# An antibody against a surface of helix and strand

How does a protein grip a patch where aromatic rings lie among acids and amides? Burying the rings sheds water profitably, but each polar group buried with them needs a new partner. Such a patch, part helix and part strand, lies on a DUF2634 domain-containing protein from Ruminiclostridium, and the binder facing it is an antibody Fv. All structures and binding outcomes here are computed predictions, not measurements.

The target, possibly one domain of the full protein: MEIEDFVLDDHYYETEAEGVLVKIHKDSMNQNTVAYANKILDLYFYKKPEIIEYILNYCVLDFYEGNYNRDEILERLKEADIEIVNDRWGCLSWKKHDLDEHIIQVEFNDEMQLSYVSIES

The starting design: VH: EVQLVESGGGLVKPGGSLKLSCAASGFKYKFNQMSWVRQSPEKRLEWVATIIGRNSDIYYPDSVKGRFTISRDNAKNTLYLQMSSLRSDDTAIYYCTRGDQIKKPKLYWGQGTILTVSS VL: DIVVTQSPKFMSTSAGDRVSITCKARQDIPPSMNWYQQKPGQSPKLLIYRASNRYTGVPDRFTGSGSGTDFTLTISSVQSEDVADYFCQQFTIFSQTFGAGTKLELK

In silico complex, binder last:
């Protein structure tokens, strides 16, 4: 992604790359955050099985117990959106999954070090 | 109603061991993050252990690593803190805490149990 | 690795005054910054989560703000029931770091 690929929409500069919506907070948009977004996009695809395993074990299996098993969750989850807050951290969000209306999010920092997972209404 | 109740505190000599318990009830989800946080007589709050997720990922600060062990029994809804090689600066109120995985984080605190390490 | 510096350590003020308590993180690693109130003989009570979100039942006079490394708890009009200790917490799943605390008293 190049800085020119992003279009301002409200509080975010947005573009789509490789089927993934990528958003950068407008107040931190610069060449460094675009470079970070590119690194995160590559790490997302490279680490995707590990990332999904992390969120499943953190809370997603527990939350959907009785509604969906592991295989059903994997089939319905789809791609995350990438939100870049600055050149050191952001979050992944699964909004358009086929499970329900909740939003599944995981925070990351640095080189995709995963941290807090939430399920939002 | 959700509840966290700590127990097992007491008076211990330096070098001693003690195991704390935290009984959890009223929670819908089994694998929410649980932590031990202590408060010194000087009112300093210090995190000492976390256990989280179905795979029981565990984290400690350097101050207690190797001396403290967090564990849980999901069938009993109970969190434990096994403490060894106790020092006078481990004297504190020990709180059990529990987060959640929902947008409005509800960080629940127990009432605490008192550990005194004294000669 | 996260270190949090809370100031001031002690604050004496009059009822109705606006007061601010600050926490400065040494790293722009963006975990949730939480704020707690603690009265004598009680466990800490959550006031603000994720820097700016007021917890259920917390009066509107409590406001959290800040981002990056600088975070502030503001009490817009101090009441007698606000006499307490206040703590910030930089929260991650890997570690939690509390500020040293601020004791708020009325003159």

Residues prefixed H: and L: belong to the binder's heavy and light chains, and unprefixed residues to the target. Numbering is sequential along each chain. Every round is built on and compared with the working design, the best found so far.

## CDR-H1 and the helix at Asp62

Problem 1. H:Tyr29 rests against Asp62 and Phe63. What happens when H:p.Tyr29Phe removes its hydroxyl?

Solution. Predicted affinity decreases sharply, and the complex can no longer be modelled reliably. The hydroxyl had no evident hydrogen bond to the target, so the contacts leave this unexplained. It may steady the loop or suit the polar surroundings of Asp62.

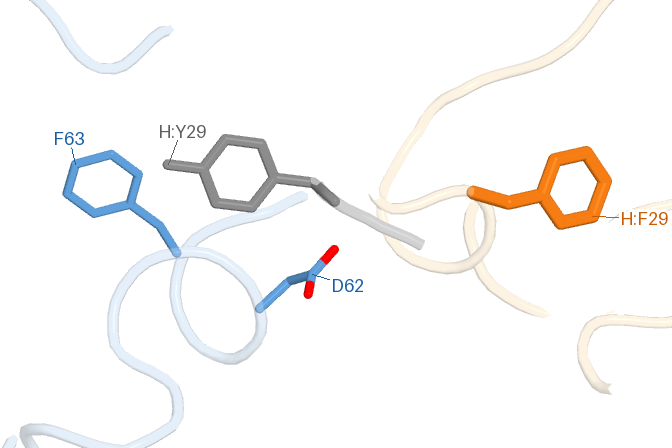
H:p.Tyr29Phe is overlaid on the earlier pose near Asp62 and Phe63, with the old side chain gray, the new one orange and target residues blue. Throughout, dashed lines are the polar contacts of just the one model drawn; the text follows the consensus of the predictions, so the two can differ.

Problem 2. Can a larger ring system, from H:p.Tyr29Trp, take the tyrosine's place against Asp62 and Phe63?

Solution. This is predicted to be very harmful, again leaving the binding geometry uncertain. Aromatic character alone seems insufficient: the position may need tyrosine's particular shape and polar tip. H:Tyr29 stays.

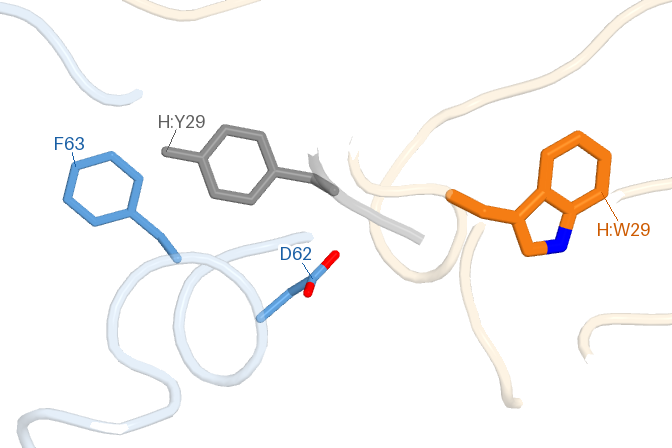
H:p.Tyr29Trp is overlaid on the earlier pose beside Asp62 and Phe63.

Problem 3. H:Phe31 touches Asp62 and also forms a backbone hydrogen bond to it. What does H:p.Phe31Ile do?

Solution. Predicted affinity decreases steeply, and no dependable arrangement emerges. Isoleucine is still hydrophobic, but it branches next to the backbone and has no flat face. It may disturb the loop shape that presents the hydrogen bond.

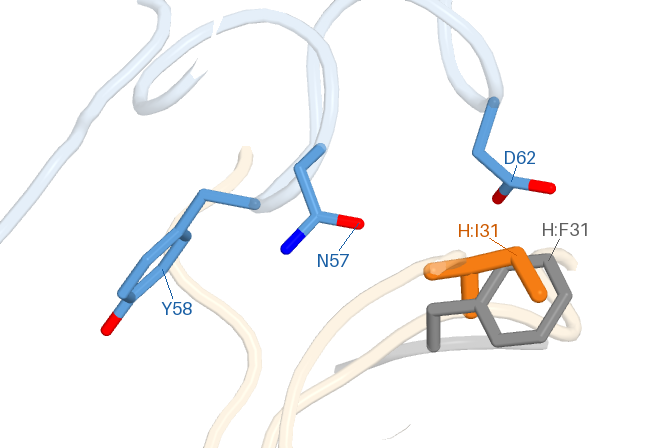
H:p.Phe31Ile is shown with Asn57, Tyr58 and Asp62.

## Around CDR-H2 and the neighbouring loops

Problem 4. H:Ser56 has no lasting contact with the target. What should we expect from H:p.Ser56Gly?

Solution. Predicted affinity increases, and the mutation enters the working design. The glycine does not engage the target either. Elsewhere, H:Gln101 gains contact with Ser118 while L:Ile93 leaves Tyr58. The benefit is presumably indirect, perhaps because glycine allows backbone angles that ease the CDR-H2 turn.

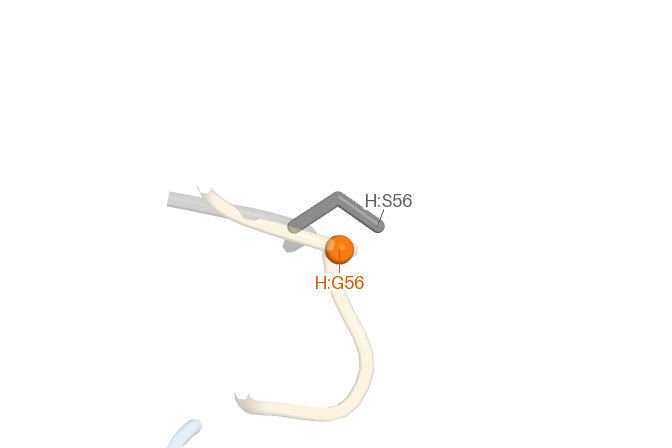
H:p.Ser56Gly is shown with no target residue near enough to draw.

Problem 5. H:Gly53 only grazes Asn57 and Tyr58. How does the design respond when H:p.Gly53Leu adds a side chain there?

Solution. The mutation is predicted to be strongly harmful, and the antibody has no trustworthy placement. A faint contact need not mean spare room. The loop may pass too close to the helix for a side chain, or need glycine's backbone freedom.

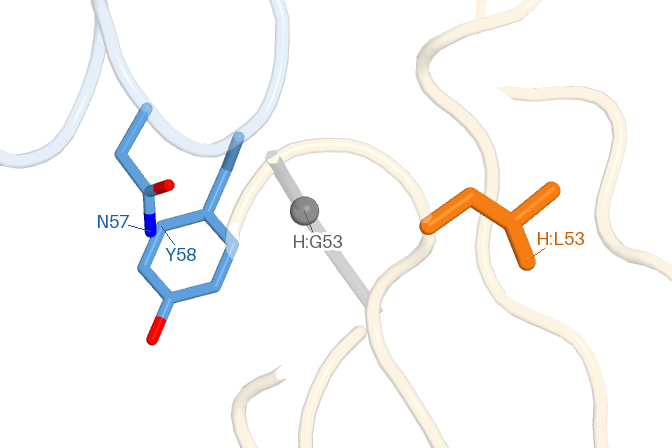
H:p.Gly53Leu is overlaid on the earlier pose next to Asn57 and Tyr58.

Problem 6. H:Phe31 contacts Asp62 and bonds to it through the backbone, while L:Ser32 just brushes Glu107. What follows from H:p.Phe31Tyr together with L:p.Ser32His?

Solution. The pair is predicted to be helpful, and both are carried forward. H:Tyr31 preserves the ring and its interactions with Asp62. L:His32 hydrogen-bonds to Glu107 and lies against both it and Tyr116, although H:Gln101 leaves Ser118, and L:Ile93 and L:Phe94 leave Ser115. Histidine suits this spot, offering a donor to the acid and a ring to the tyrosine, but neither mutation is tested alone.

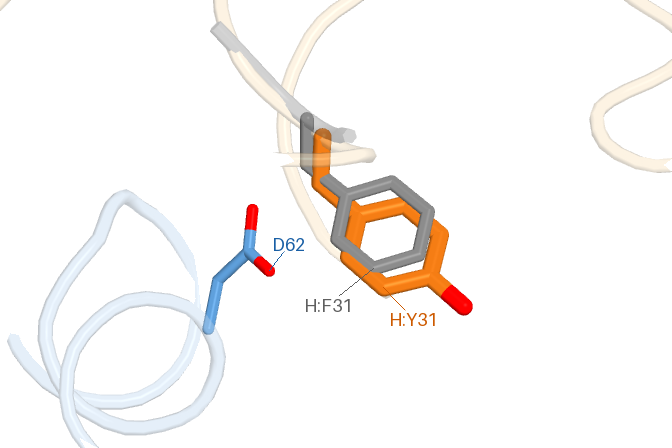
H:p.Phe31Tyr is shown beside Asp62.

Problem 7. H:Gly53 skims Asn57 and Tyr58, and H:Arg54 touches Leu61 while making backbone hydrogen bonds with Asn57. How do H:p.Gly53Ile and H:p.Arg54His fare together?

Solution. Predicted affinity decreases greatly, with no credible model of the complex. Given the leucine result, bulk at H:53 could be enough to explain this. The histidine cannot be judged separately.

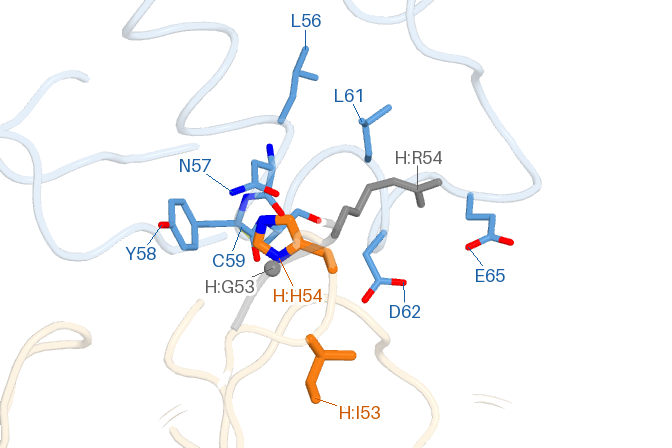
H:p.Gly53Ile and H:p.Arg54His are overlaid on the earlier pose, near target residues including Asn57, Tyr58, Leu61 and Asp62.

Problem 8. What about a smaller, polar side chain where H:Gly53 approaches Asn57 and Tyr58, as in H:p.Gly53Asp?

Solution. It too is predicted to be very harmful, and the binding mode is unresolved. Since charged and hydrophobic replacements fare alike, the likely difficulty is having a side chain at all. H:Gly53 remains.

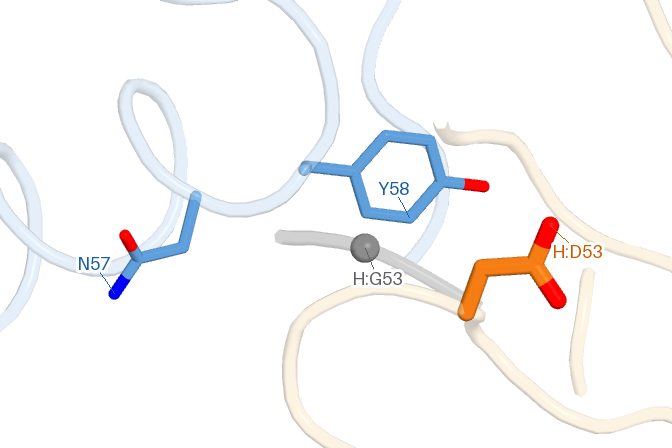
H:p.Gly53Asp is shown with Asn57 and Tyr58.

## CDR-H3 and the strand at Ile119

Problem 9. H:Gln101 touches Tyr116 and pairs backbone to backbone with Ile119. L:Phe94 currently lies against Tyr54 and Tyr58. What comes of H:p.Gln101Ile with L:p.Phe94Val?

Solution. The pair is predicted to be harmless but no real improvement, so it is not adopted. H:Ile101 keeps the backbone bond and trades Tyr116 for Cys59 and Phe63, natural neighbours for a hydrophobic group. L:Val94 has no persistent contact, and H:Arg54 settles against Asn57. A gain at one position may be offsetting a loss at the other.

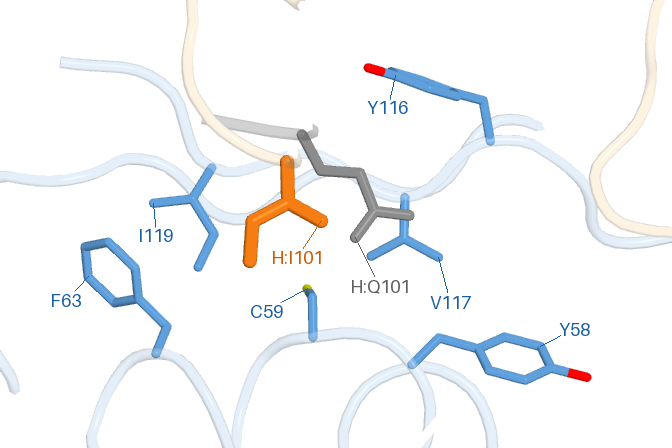
H:p.Gln101Ile is shown among Tyr58, Cys59, Phe63, Tyr116, Val117 and Ile119.

Problem 10. H:Lys103 also bonds to the backbone of Ile119, and H:Pro105 rests on Tyr116. What is the effect of H:p.Lys103Leu plus H:p.Pro105Lys?

Solution. Predicted affinity is essentially unchanged, and the working design stands. H:Lys105 keeps Tyr116 and forms salt bridges with Glu107 and Glu120. H:Ile102 reaches Ile119, and L:Asp28 gains a backbone hydrogen bond to Arg88. However, H:Leu103 loses its bond to Ile119 and scarcely meets it. Salt bridges must compete with water, and these may only repay the lost backbone pairing and proline rigidity.

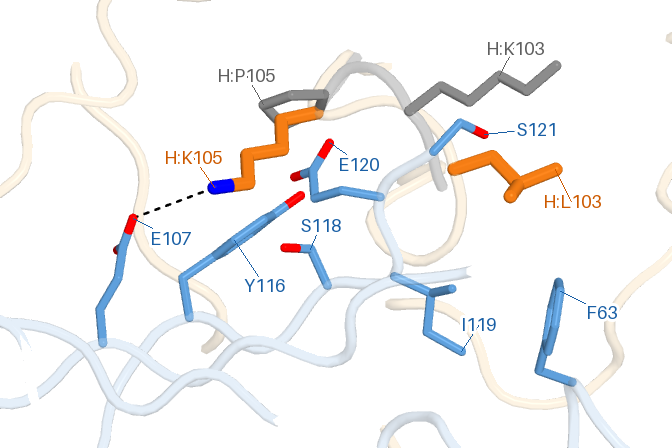
H:p.Lys103Leu and H:p.Pro105Lys are shown with target residues including Glu107, Tyr116, Ile119 and Glu120.

## CDR-L3 and the heavy-chain loops along the helix

Problem 11. H:Asn55 lies against Asn57, with backbone and side-chain hydrogen bonds to it. L:Ile93 touches Tyr58 and Tyr116. What do H:p.Asn55Asp and L:p.Ile93Trp bring?

Solution. Predicted affinity increases, and both join the working design. H:Asp55 keeps the contact and side-chain bond with Asn57 but not the backbone bond. L:Trp93 takes new partners in Trp89, Asn109 and Ser115. Around them, H:Arg54 lies closer against Asn57 but loses a backbone bond to it and its contact with Leu61, and H:Asp57 loses a hydrogen bond to Tyr58. H:Gln101 reaches Tyr58, and H:Lys103 reaches His102. The broad indole covering the strands is a plausible source of the gain, though the aspartate may contribute.

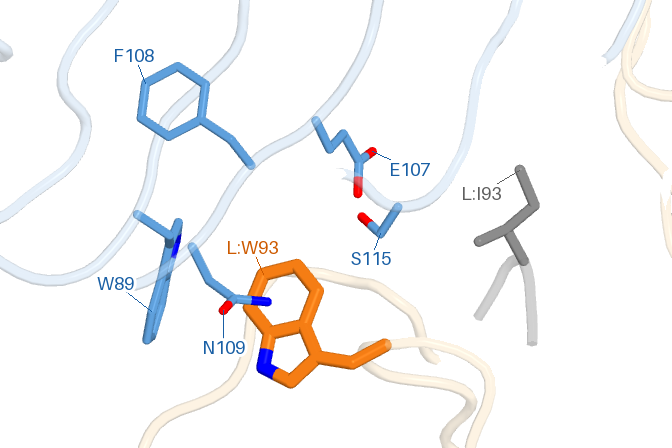
L:p.Ile93Trp is shown with Trp89, Glu107, Phe108, Asn109 and Ser115, the old binder overlaid on the new pose.

Problem 12. L:Phe94 now touches Tyr58, Ser115 and Tyr116, with a backbone hydrogen bond to Tyr116. What happens with L:p.Phe94Ala?

Solution. This is predicted to be very harmful. The alanine makes no stable contact, L:Phe91 loses its own backbone bond to Tyr116, and the heavy-chain contacts shift. The ring probably spans helix and strand while holding CDR-L3 in place. Valine was tolerated in round 9, but alongside another mutation and before L:Trp93 arrived, when the phenylalanine sat differently.

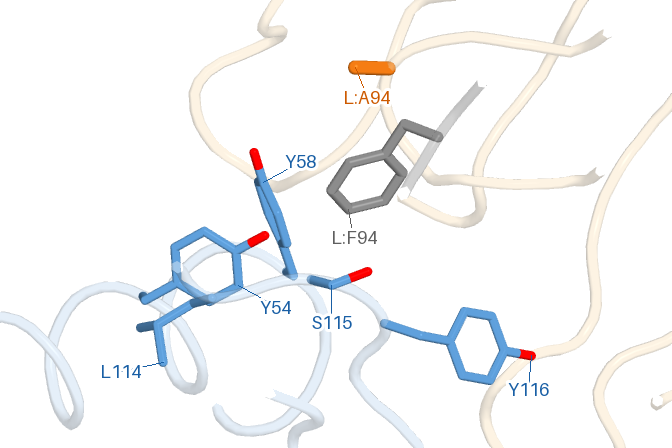
L:p.Phe94Ala is shown with Tyr54, Tyr58, Leu114, Ser115 and Tyr116.

Problem 13. H:Asn32, in CDR-H1, makes no consistent contact with the target. How does H:p.Asn32Gly turn out?

Solution. It is predicted to be helpful and is kept. The glycine also stays clear of the target. H:Gln101 moves from Tyr58 to Ser118, and H:Tyr31 no longer rests against Asp62, though its backbone bond survives. These shifts do not explain the gain; relief of strain in the loop is one possibility.

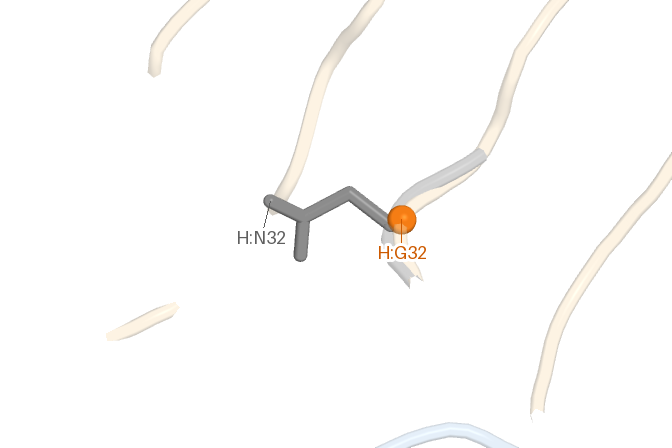
H:p.Asn32Gly is shown with no target residue within drawing range.

Problem 14. H:Ile52 sits against the ring of Tyr58. How does the unbranched side chain from H:p.Ile52Met compare?

Solution. Predicted affinity decreases, so the isoleucine stays. Methionine still touches Tyr58, leaving no lost contact to blame. Its more flexible chain may fit less snugly or cost more to immobilize.

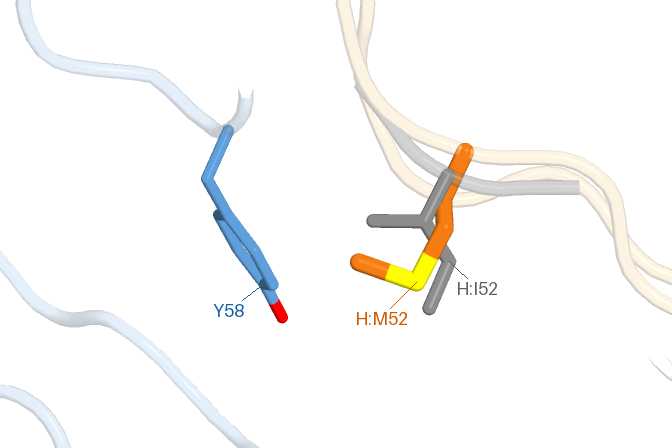
H:p.Ile52Met is shown beside Tyr58.

## The light chain at Trp89 and Tyr116

Problem 15. L:Pro30 lies on Trp89, and L:Phe94 spans Tyr58, Ser115 and Tyr116. What results from L:p.Pro30Leu with L:p.Phe94Tyr?

Solution. Predicted affinity decreases markedly. L:Leu30 still meets Trp89, but L:Tyr94 disengages, and the backbone bonds from L:94 and L:Phe91 to Tyr116 disappear. Heavy-chain contacts rearrange around Asn57 and Asp62, and H:Lys103 leaves His102. The added hydroxyl may not fit, although the missing proline could equally be responsible.

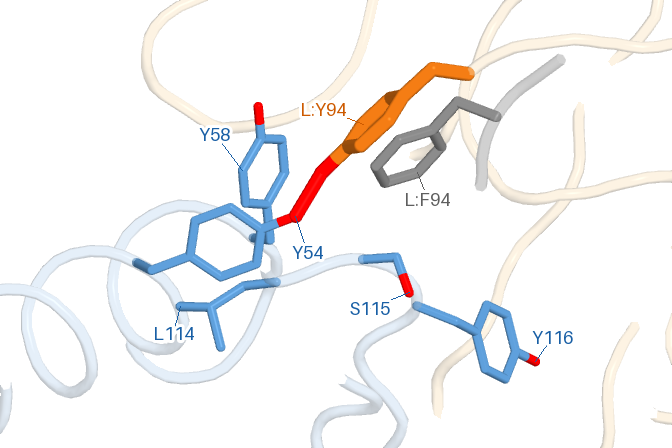
L:p.Phe94Tyr is shown with Tyr54, Tyr58, Leu114, Ser115 and Tyr116.

Problem 16. Taken alone, what does L:p.Pro30Val do where the proline meets Trp89?

Solution. The mutation is predicted to be severely harmful. Valine keeps the contact, and L:Pro31 also reaches Trp89, but L:Trp93 loses it and H:Lys103 loses Phe63 and His102. Proline's rigid ring probably fixes CDR-L1 so that other residues can seat properly, a service that an ordinary hydrophobic side chain would not supply.

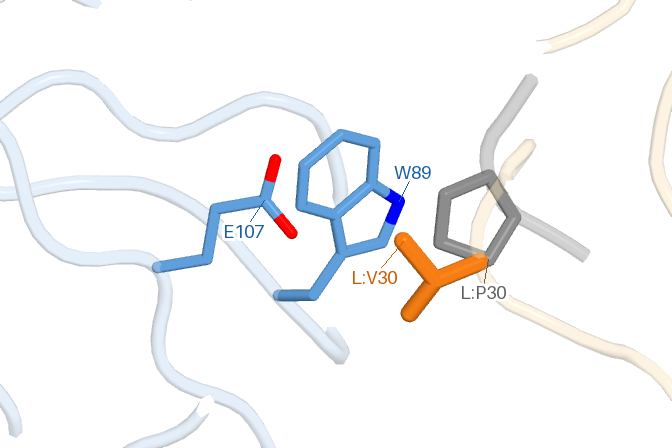
L:p.Pro30Val is shown with Trp89 and Glu107.

Problem 17. With L:Pro30 on Trp89 and L:Phe94 against Tyr58, Ser115 and Tyr116, how does L:p.Pro30Leu fare when paired with L:p.Phe94Trp?

Solution. Predicted affinity decreases by a wide margin, and neither is kept. L:Trp94 retains Ser115 and Tyr116 and hydrogen-bonds to Tyr54, but gives up Tyr58 and the backbone bond to Tyr116. L:Leu30 and L:Pro31 touch Trp89, while L:Trp93 leaves it and H:Lys103 leaves His102, much as with valine. Bonds to Asn57 also rearrange. That resemblance suggests a cost of removing proline, so the tryptophan's own effect remains uncertain.

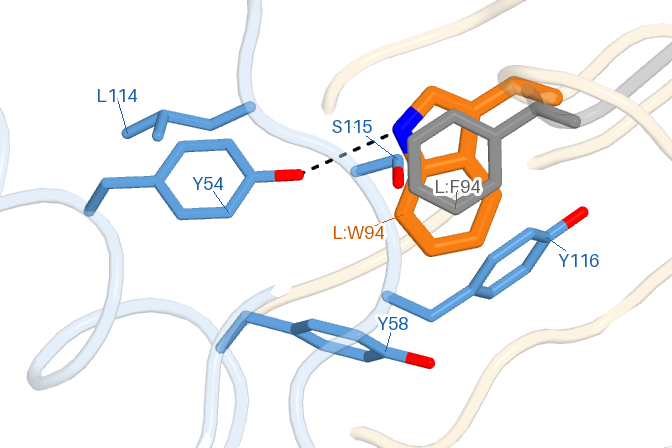
L:p.Phe94Trp is shown with Tyr54, Tyr58, Leu114, Ser115 and Tyr116.

## What the site asks of a binder

The best design is the one from round 13, carrying H:p.Phe31Tyr, H:p.Asn32Gly, H:p.Asn55Asp, H:p.Ser56Gly, L:p.Ser32His and L:p.Ile93Trp. Its predicted affinity is far higher than at the start, and its interface is modelled with confidence.

Its sequence: VH: EVQLVESGGGLVKPGGSLKLSCAASGFKYKYGQMSWVRQSPEKRLEWVATIIGRDGDIYYPDSVKGRFTISRDNAKNTLYLQMSSLRSDDTAIYYCTRGDQIKKPKLYWGQGTILTVSS VL: DIVVTQSPKFMSTSAGDRVSITCKARQDIPPHMNWYQQKPGQSPKLLIYRASNRYTGVPDRFTGSGSGTDFTLTISSVQSEDVADYFCQQFTWFSQTFGAGTKLELK

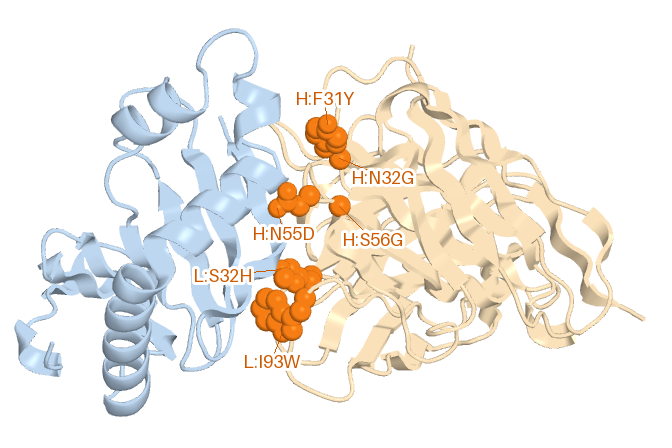
The whole final complex has the target in pale blue, the binder in pale orange and the side chains that differ from the start as orange spheres.

Along the helix, the predictions favor tyrosine at H:29 against Asp62 and Phe63, an aromatic ring at H:31, and branched isoleucine at H:52 against Tyr58. The backbones of H:Lys30 and H:Tyr31 hold Asp62, H:Lys30 forms a salt bridge with Glu65, and H:Arg54 and H:Asp55 hydrogen-bond to Asn57. Glycine is favored at H:32, H:53 and H:56, probably for loop shape or clearance.

Across the strands, the modelled interface rests on backbone pairing of H:101 and H:103 with Ile119, and on backbone bonds from L:Phe91 and L:Phe94 to Tyr116. The predictions favor proline at L:30 against Trp89 and phenylalanine at L:94 between Tyr58 and Tyr116. They also favor a broad ring at L:93 and a hydrogen-bonding ring at L:32, which joins L:Arg50 at Glu107, though each arrived with a second mutation.

The predictions argue against adding a side chain at H:53, swapping the ring at H:29, putting isoleucine at H:31 or methionine at H:52, replacing L:Pro30, and trimming L:Phe94 to alanine. New salt bridges bring no predicted net gain where they come with the loss of a backbone bond.